Editing a nanobody against an immunity protein 35 domain

A tryptophan on a strand of the target stands out in this site, with a loop asparagine nearby and a helical surface alongside. The target is an Immunity protein 35 domain-containing protein from Streptosporangiaceae, possibly just one domain of it, and the binder is a nanobody.

Target sequence: MNSLMEAAVALQRHQREQRDILALTRLHAALLARGLRAEWRDNNSALLVRGPNPGLPVLVTISYGGSHYCWHDDDHRHPTGDPEGAVRALADFLGR

Starting nanobody: EVQLVESGGGLVQAGGSLRLSCVASGISFSKFLLAWYRQPPGNERDWVATIFGGETFFADSVKGRFTVSRDNAKNTLYLQMNSLEPEDTATYYCWDLLSNIWGQGTLVTVSS

Computed backbone of the complex, before any changes:
Amino acid sequence: MNSLMEAAVALQRHQREQRDILALTRLHAALLARGLRAEWRDNNSALLVRGPNPGLPVLVTISYGGSHYCWHDDDHRHPTGDPEGAVRALADFLGR
Amino acid sequence: EVQLVESGGGLVQAGGSLRLSCVASGISFSKFLLAWYRQPPGNERDWVATIFGGETFFADSVKGRFTVSRDNAKNTLYLQMNSLEPEDTATYYCWDLLSNIWGQGTLVTVSS
């Protein structure tokens, strides 16, 4: 295995991790501003989100190459370019 | 191995200002993915601010009073705290989100 190839693979993984954490950081800030609880999970690759009322939380991850917040086994997704819209969708989901 | 060391805490009167530092070492290939948290006496850690990719985010309770900045040459994150209130009394920690490493904390006490 070429050591330059190994370094390139490691750099790409780091860049994907940074991209995903940034998207989740934007969501985290927006969730807290709306009164929802959010806790980092899975070595900071996911957010566990709770509504203001009792109920089951949801785990939010990044999928589709960084383009979407996803929850509930990818049945629900929202573009990472719109964290405020994702908060509204999550709040609606958690209110059900 | 990532290490974070906070400093700059102390006793300050309400209305005063204080600047905290977080010196990071052992970070390779990482952009700054640092956050400030605080733990008031007898309470859980609360999020204060995050700096990431040139963007900054603040908890509502500190917006307009706290700012963050960085010195990349020194691998240092700063938290400038102005208009301090007694409710800001806490141990302040920096946290690297990518490595999940916390500093040891620096105590800030704001007296009335």

All structures and outcomes here are computed predictions about the interface, not measurements. Numbering runs sequentially along each chain, not by an antibody scheme.

At the start, the binder's CDR3 meets target W40 and N44, its CDR2 lies along the helical surface, and its framework W47 rests on target H28, A29 and L32. Each round edits the current lead, and edited positions always belong to the binder.

Round 1 is F52->W + N100->T. F52 in CDR2 lies against target Q18 and L22, while N100 in CDR3 grazes target N43 and N44. With both edits in place, the binder appears to fall far short of the current lead. No reliable pose emerges. Tryptophan may fit poorly against the helix, but the edits cannot be separated.

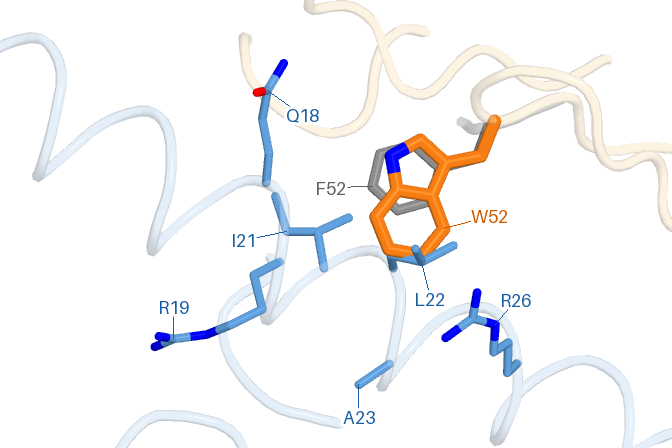
F52->W laid onto the earlier pose near target Q18, I21, L22 and R26, with the old side chain gray, the new one orange and target residues blue. Dashes in these pictures mark polar contacts in a single prediction; a bond that most other predictions lack is treated as absent in the text.

Round 2 is F29->L + F52->I. F29 in CDR1 has no consistent contact, and F52 touches target Q18 and L22. Judged against the current lead, the pair confers greatly diminished predicted binding, with no dependable placement. Each edit removes an aromatic ring, and either loss could be responsible.

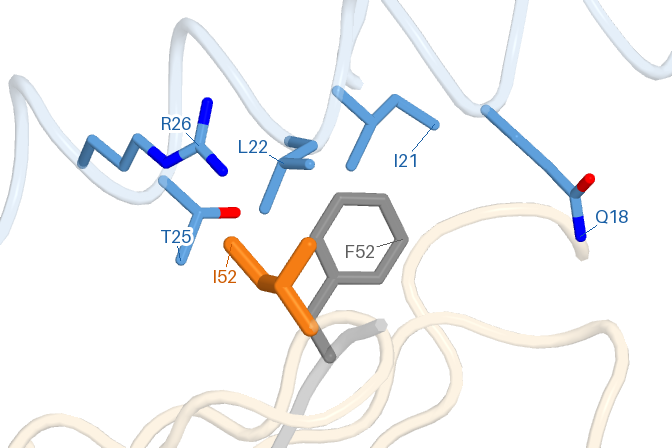
F52->I laid onto the earlier pose near target Q18, I21 and L22.

Round 3, F52->M + W95->S, changes the ring on target Q18 and L22 together with the CDR3 tryptophan on target W40 and N44. The modelled interface is far worse than the current lead's, and its geometry is uncertain. Serine is too small to cover what tryptophan does, though methionine at 52 may share the blame.

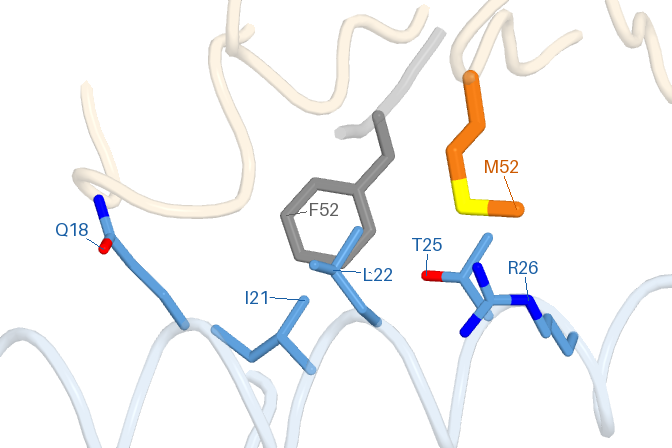
F52->M near target Q18, I21 and L22.

Round 4 is S30->W + L97->M. S30 in CDR1 has no regular partner. L97 in CDR3 sits against target I21 and W40 and makes a backbone hydrogen bond to N44. In simulations, the variant binds about as favorably as the current lead, which stays. W30 finds no lasting contact and M97 repeats leucine's, so one medium-sized hydrophobic chain seems to substitute for another.

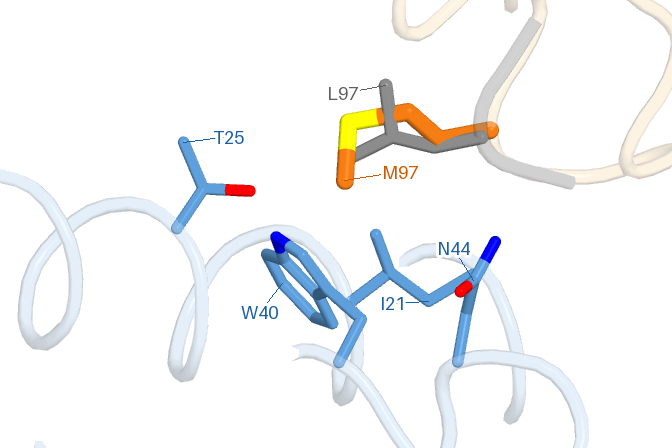
L97->M near target I21, W40 and N44.

Round 5 is K31->Y + E55->V. K31 in CDR1 brushes target Q18, and E55 in CDR2 forms a salt bridge with target R26. The predicted interaction suffers badly, leaving no trustworthy pose. Valine cannot pair with arginine's charge, a plausible cause, although the tyrosine is not tested alone.

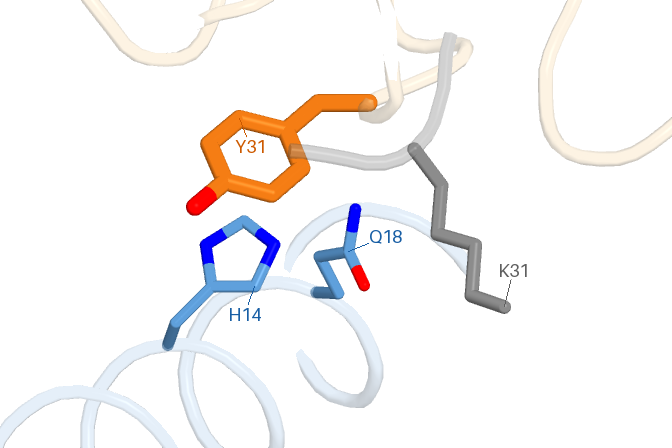
K31->Y near target H14 and Q18.

Round 6 is L97->I + L98->I. L97 holds target I21, W40 and N44, while its CDR3 neighbor L98 skims target H14, E17 and I21. With these edits, the binder appears to underperform the current lead by a wide margin and has no settled position. Isoleucine branches next to the backbone, which could distort the loop at either place.

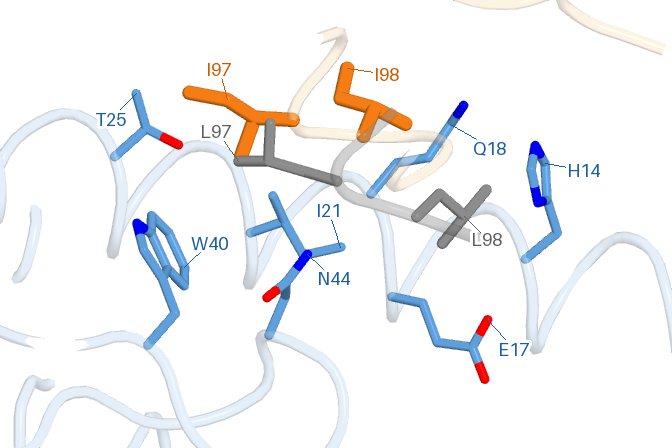
L97->I + L98->I near target E17, I21, W40 and N44.

Round 7 is G54->S, at a CDR2 glycine with no persistent target contact. Judged against the current lead, the edit confers improved predicted binding and is carried forward. S54 makes no persistent contact either, so contacts do not explain the gain. Serine is less flexible than glycine and may steady the loop bearing F52, E55 and F57.

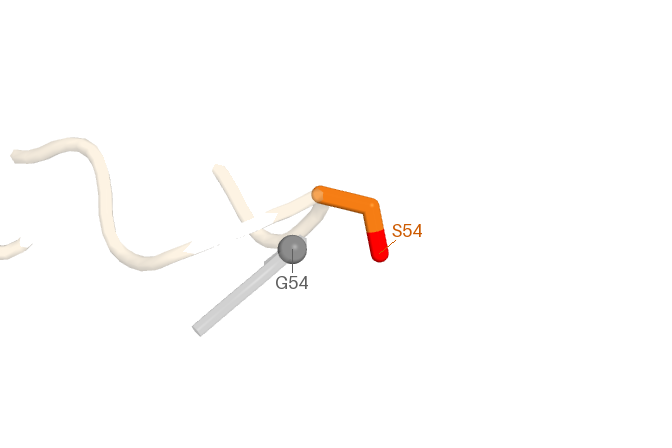
G54->S, with no target residue close enough to draw.

Round 8 is T50->V + L97->I. T50 in CDR2 rests on target T25, and L97 on target I21 and W40, with its backbone bond to N44. The computed interface is much worse than the current lead's, with no credible pose. Isoleucine at 97 now features in two large losses, but losing the threonine hydroxyl could also matter.

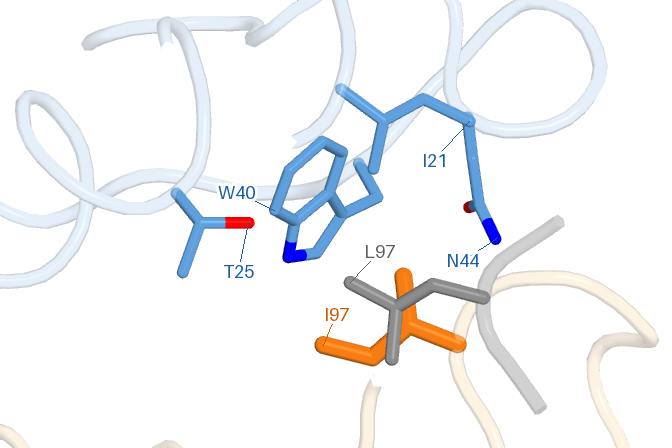
L97->I near target I21, T25, W40 and N44.

Round 9 is F29->L + F57->S. In the current lead's model, F29 touches target L11 and H14 and makes a backbone hydrogen bond to Q18. F57 in CDR2 covers target T25, R26 and A29. In simulations, the variant binds far less favorably and cannot be placed with confidence. Both edits shrink a contacting side chain, so lost packing at either is plausible.

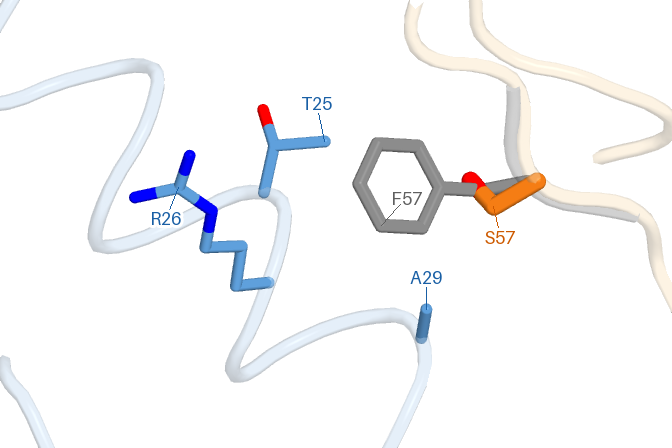
F57->S laid onto the earlier pose near target T25, R26 and A29.

Round 10 is L97->Q alone, replacing the leucine that touches target I21 and W40 and bonds to N44 through its backbone. The predicted interaction suffers. Q97 keeps W40 and the backbone bond and adds packing and a hydrogen bond with N44, but leaves I21. Binder F52 picks up I21, while binder L33, T50 and W95 lose target I21, T25 and N44 respectively. The extra bond apparently does not repay the lost packing.

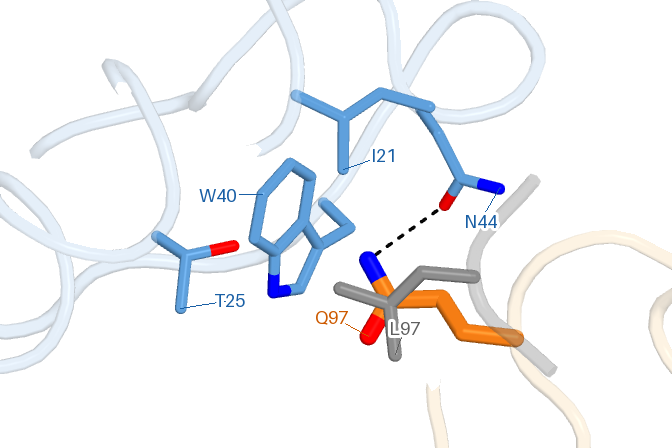
L97->Q near target I21, W40 and N44.

Round 11 is L97->H, at the same leucine beside target I21, W40 and N44. With histidine in place, the binder appears to outbind the current lead, and the edit is kept. H97 retains all of leucine's contacts, packs against N44 as well, and gains a hydrogen bond to that residue's backbone. Binder L33 shifts from target I21 to T25, F52 gains I21, and L98 loses E17. The flat, polar ring probably suits this spot because, unlike glutamine, it adds a bond without giving up I21.

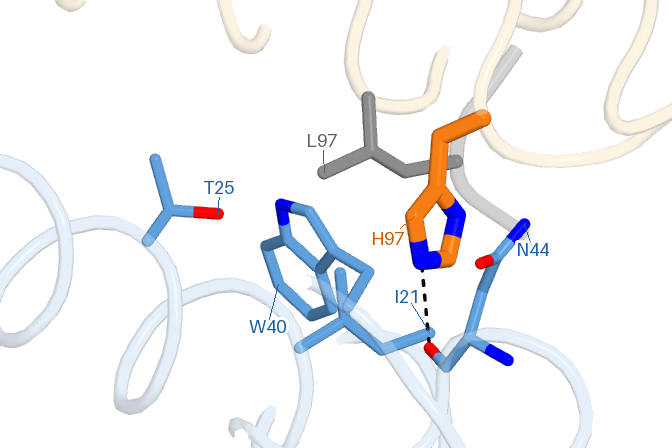
L97->H near target I21, W40 and N44.

Round 12 is F57->M, replacing the ring over target T25, R26 and A29. Judged against the current lead, it confers sharply diminished predicted binding. M57 touches the same residues, and only binder F52's contact with I21 disappears, so contacts explain little of so large a drop. A flexible chain may fit this surface less snugly than phenylalanine.

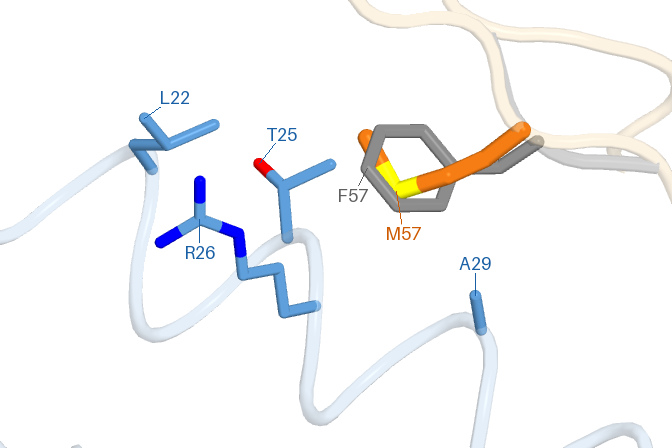
F57->M near target L22, T25, R26 and A29.

Round 13 is F57->N + N100->D. F57 spans target T25, R26 and A29, and N100 lightly touches target N44. The modelled interface is far poorer than the current lead's, with no clear pose. A small polar group at 57 likely sacrifices packing, and the new charge at 100 may add a cost.

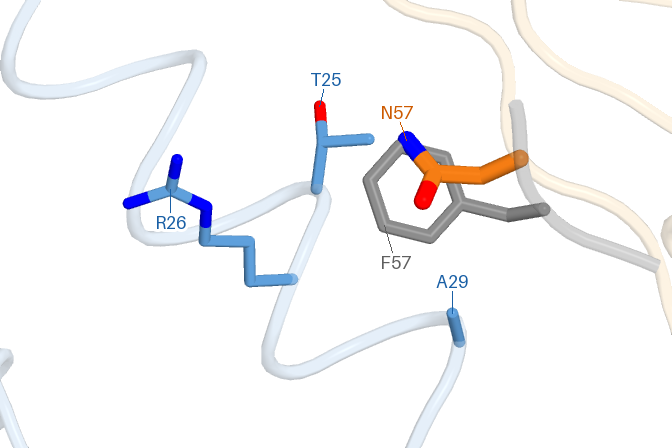
F57->N near target T25, R26 and A29.

Round 14, F57->Y + N100->L, revisits those positions, one over target T25, R26 and A29 and the other at the edge of N44. In simulations, the variant binds much less favorably than the current lead, and its placement is unresolved. Keeping a ring is not enough here. Tyrosine's hydroxyl may not fit, or position 100 may need its amide.

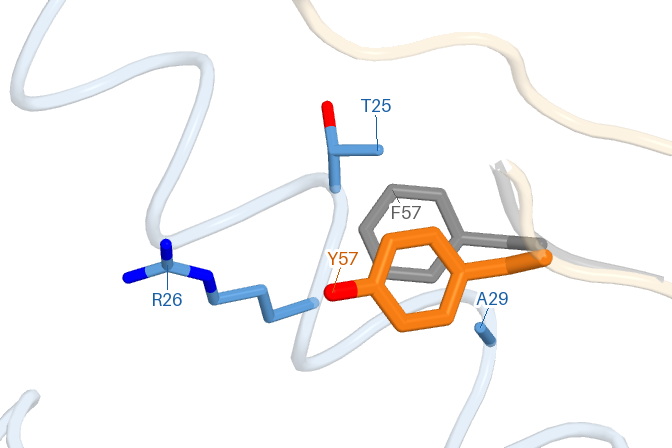
F57->Y laid onto the earlier pose near target T25, R26 and A29.

Round 15 is S28->K + F58->L, in CDR1 and CDR2, where neither residue regularly meets the target. The predicted interaction benefits, and both edits join the current lead. K28 and L58 make no regular contact either. The effect may be indirect, and neither edit can be credited alone.

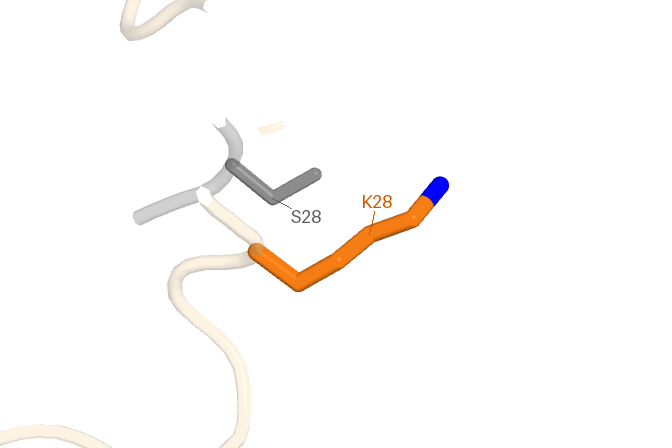
S28->K, with no target residue close enough to draw.

Round 16 is L33->V + N100->Q. L33 in CDR1 lies against target T25 and W40, and N100 now hydrogen-bonds to target N44. With this pair, the binder appears to trail the current lead badly, and no convincing pose forms. Both edits keep the chemistry but alter the reach, so valine may be too short or glutamine too long.

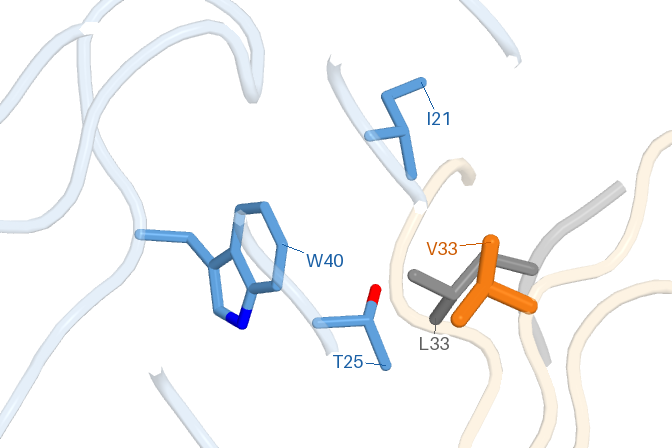
L33->V near target I21, T25 and W40.

Round 17 is K31->S + L98->S, at CDR1 and CDR3 positions with no stable contact in the current lead. Judged against that design, the pair confers improved predicted binding and is carried forward. Neither serine gains a stable contact, leaving the result unexplained. Trimming unused side chains may help the loops settle.

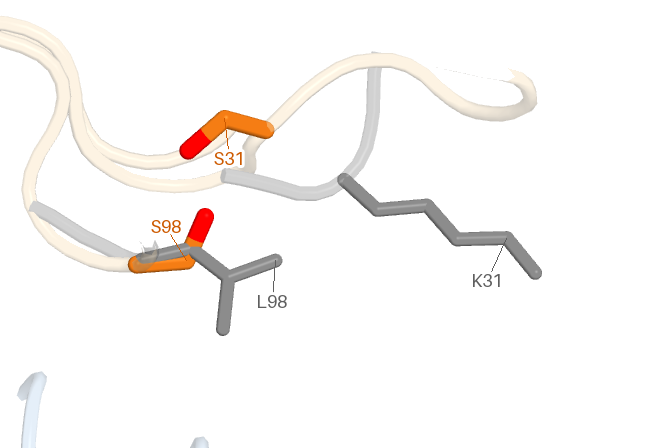
K31->S + L98->S, with the old binder laid onto the new pose and no target residue close enough to draw.

Round 18 is F52->W + H97->L. F52 touches target Q18, I21 and L22, while H97 touches I21, W40 and N44 and hydrogen-bonds to N44. The computed interface is far worse than the current lead's, with no reliable pose. Leucine gives up histidine's extra bond, yet earlier designs dock with it. Suspicion therefore leans toward W52, as in round 1, without proof.

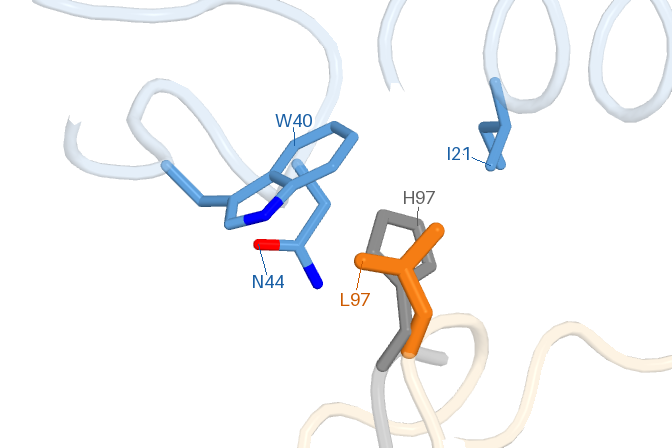
H97->L near target I21, W40 and N44.

Round 19 is W95->Y + H97->W. Both old residues lie against target W40 and N44, and H97 also reaches I21 and bonds to N44. In simulations, the variant binds far less favorably than the current lead and finds no definite position. Shrinking one ring while enlarging the other probably spoils the fit around W40, though their shares are unknown.

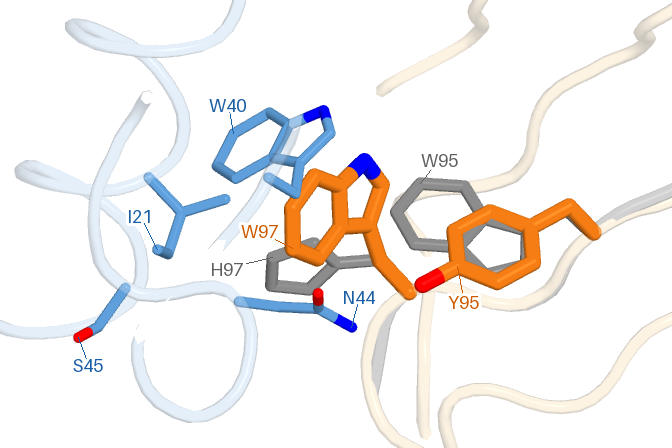
W95->Y + H97->W laid onto the earlier pose near target I21, W40, N44 and S45.

The best design overall comes from round 17 and carries S28->K + K31->S + G54->S + F58->L + L97->H + L98->S. It is predicted to bind far better than the start, with a confidently modelled interface.

Final nanobody: EVQLVESGGGLVQAGGSLRLSCVASGIKFSSFLLAWYRQPPGNERDWVATIFGSETFLADSVKGRFTVSRDNAKNTLYLQMNSLEPEDTATYYCWDHSSNIWGQGTLVTVSS

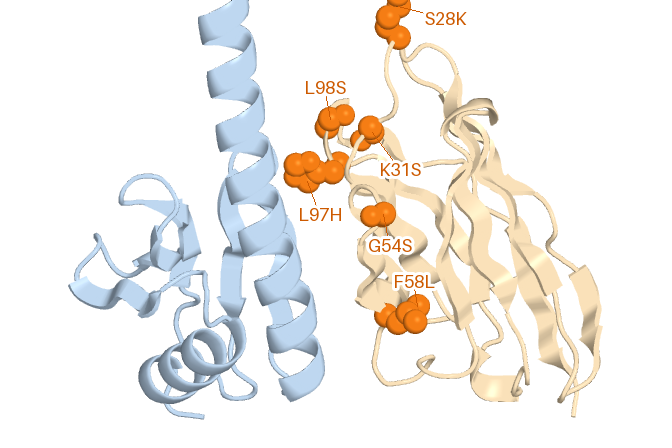
The whole final complex, with the target pale blue, the binder pale orange and side chains that differ from the start as orange spheres.

For this target, the predictions favor close-fitting rings backed by a few polar contacts. Around target W40 and N44, they favor binder W95, L33 and a histidine at 97 that bonds to N44 while still covering I21, with N100 adding another bond to N44. Along the helical surface, they favor binder F52 on target Q18, I21 and L22, F57 on T25, R26 and A29, and acidic E55 opposite R26. Binder F32, W47 and D60, never edited, complete the interface at target Q18, H28, A29, L32 and A33.

The clearest things to avoid are methionine at 57 and glutamine at 97, each tested alone. Replacing F52, W95, E55, L33 or N100, or putting isoleucine at 97, also looks risky, but that evidence comes only from paired edits. Outside the contact surface, the predictions favor serine at 54 and the pairs K28 with L58 and S31 with S98, for reasons the contacts do not reveal.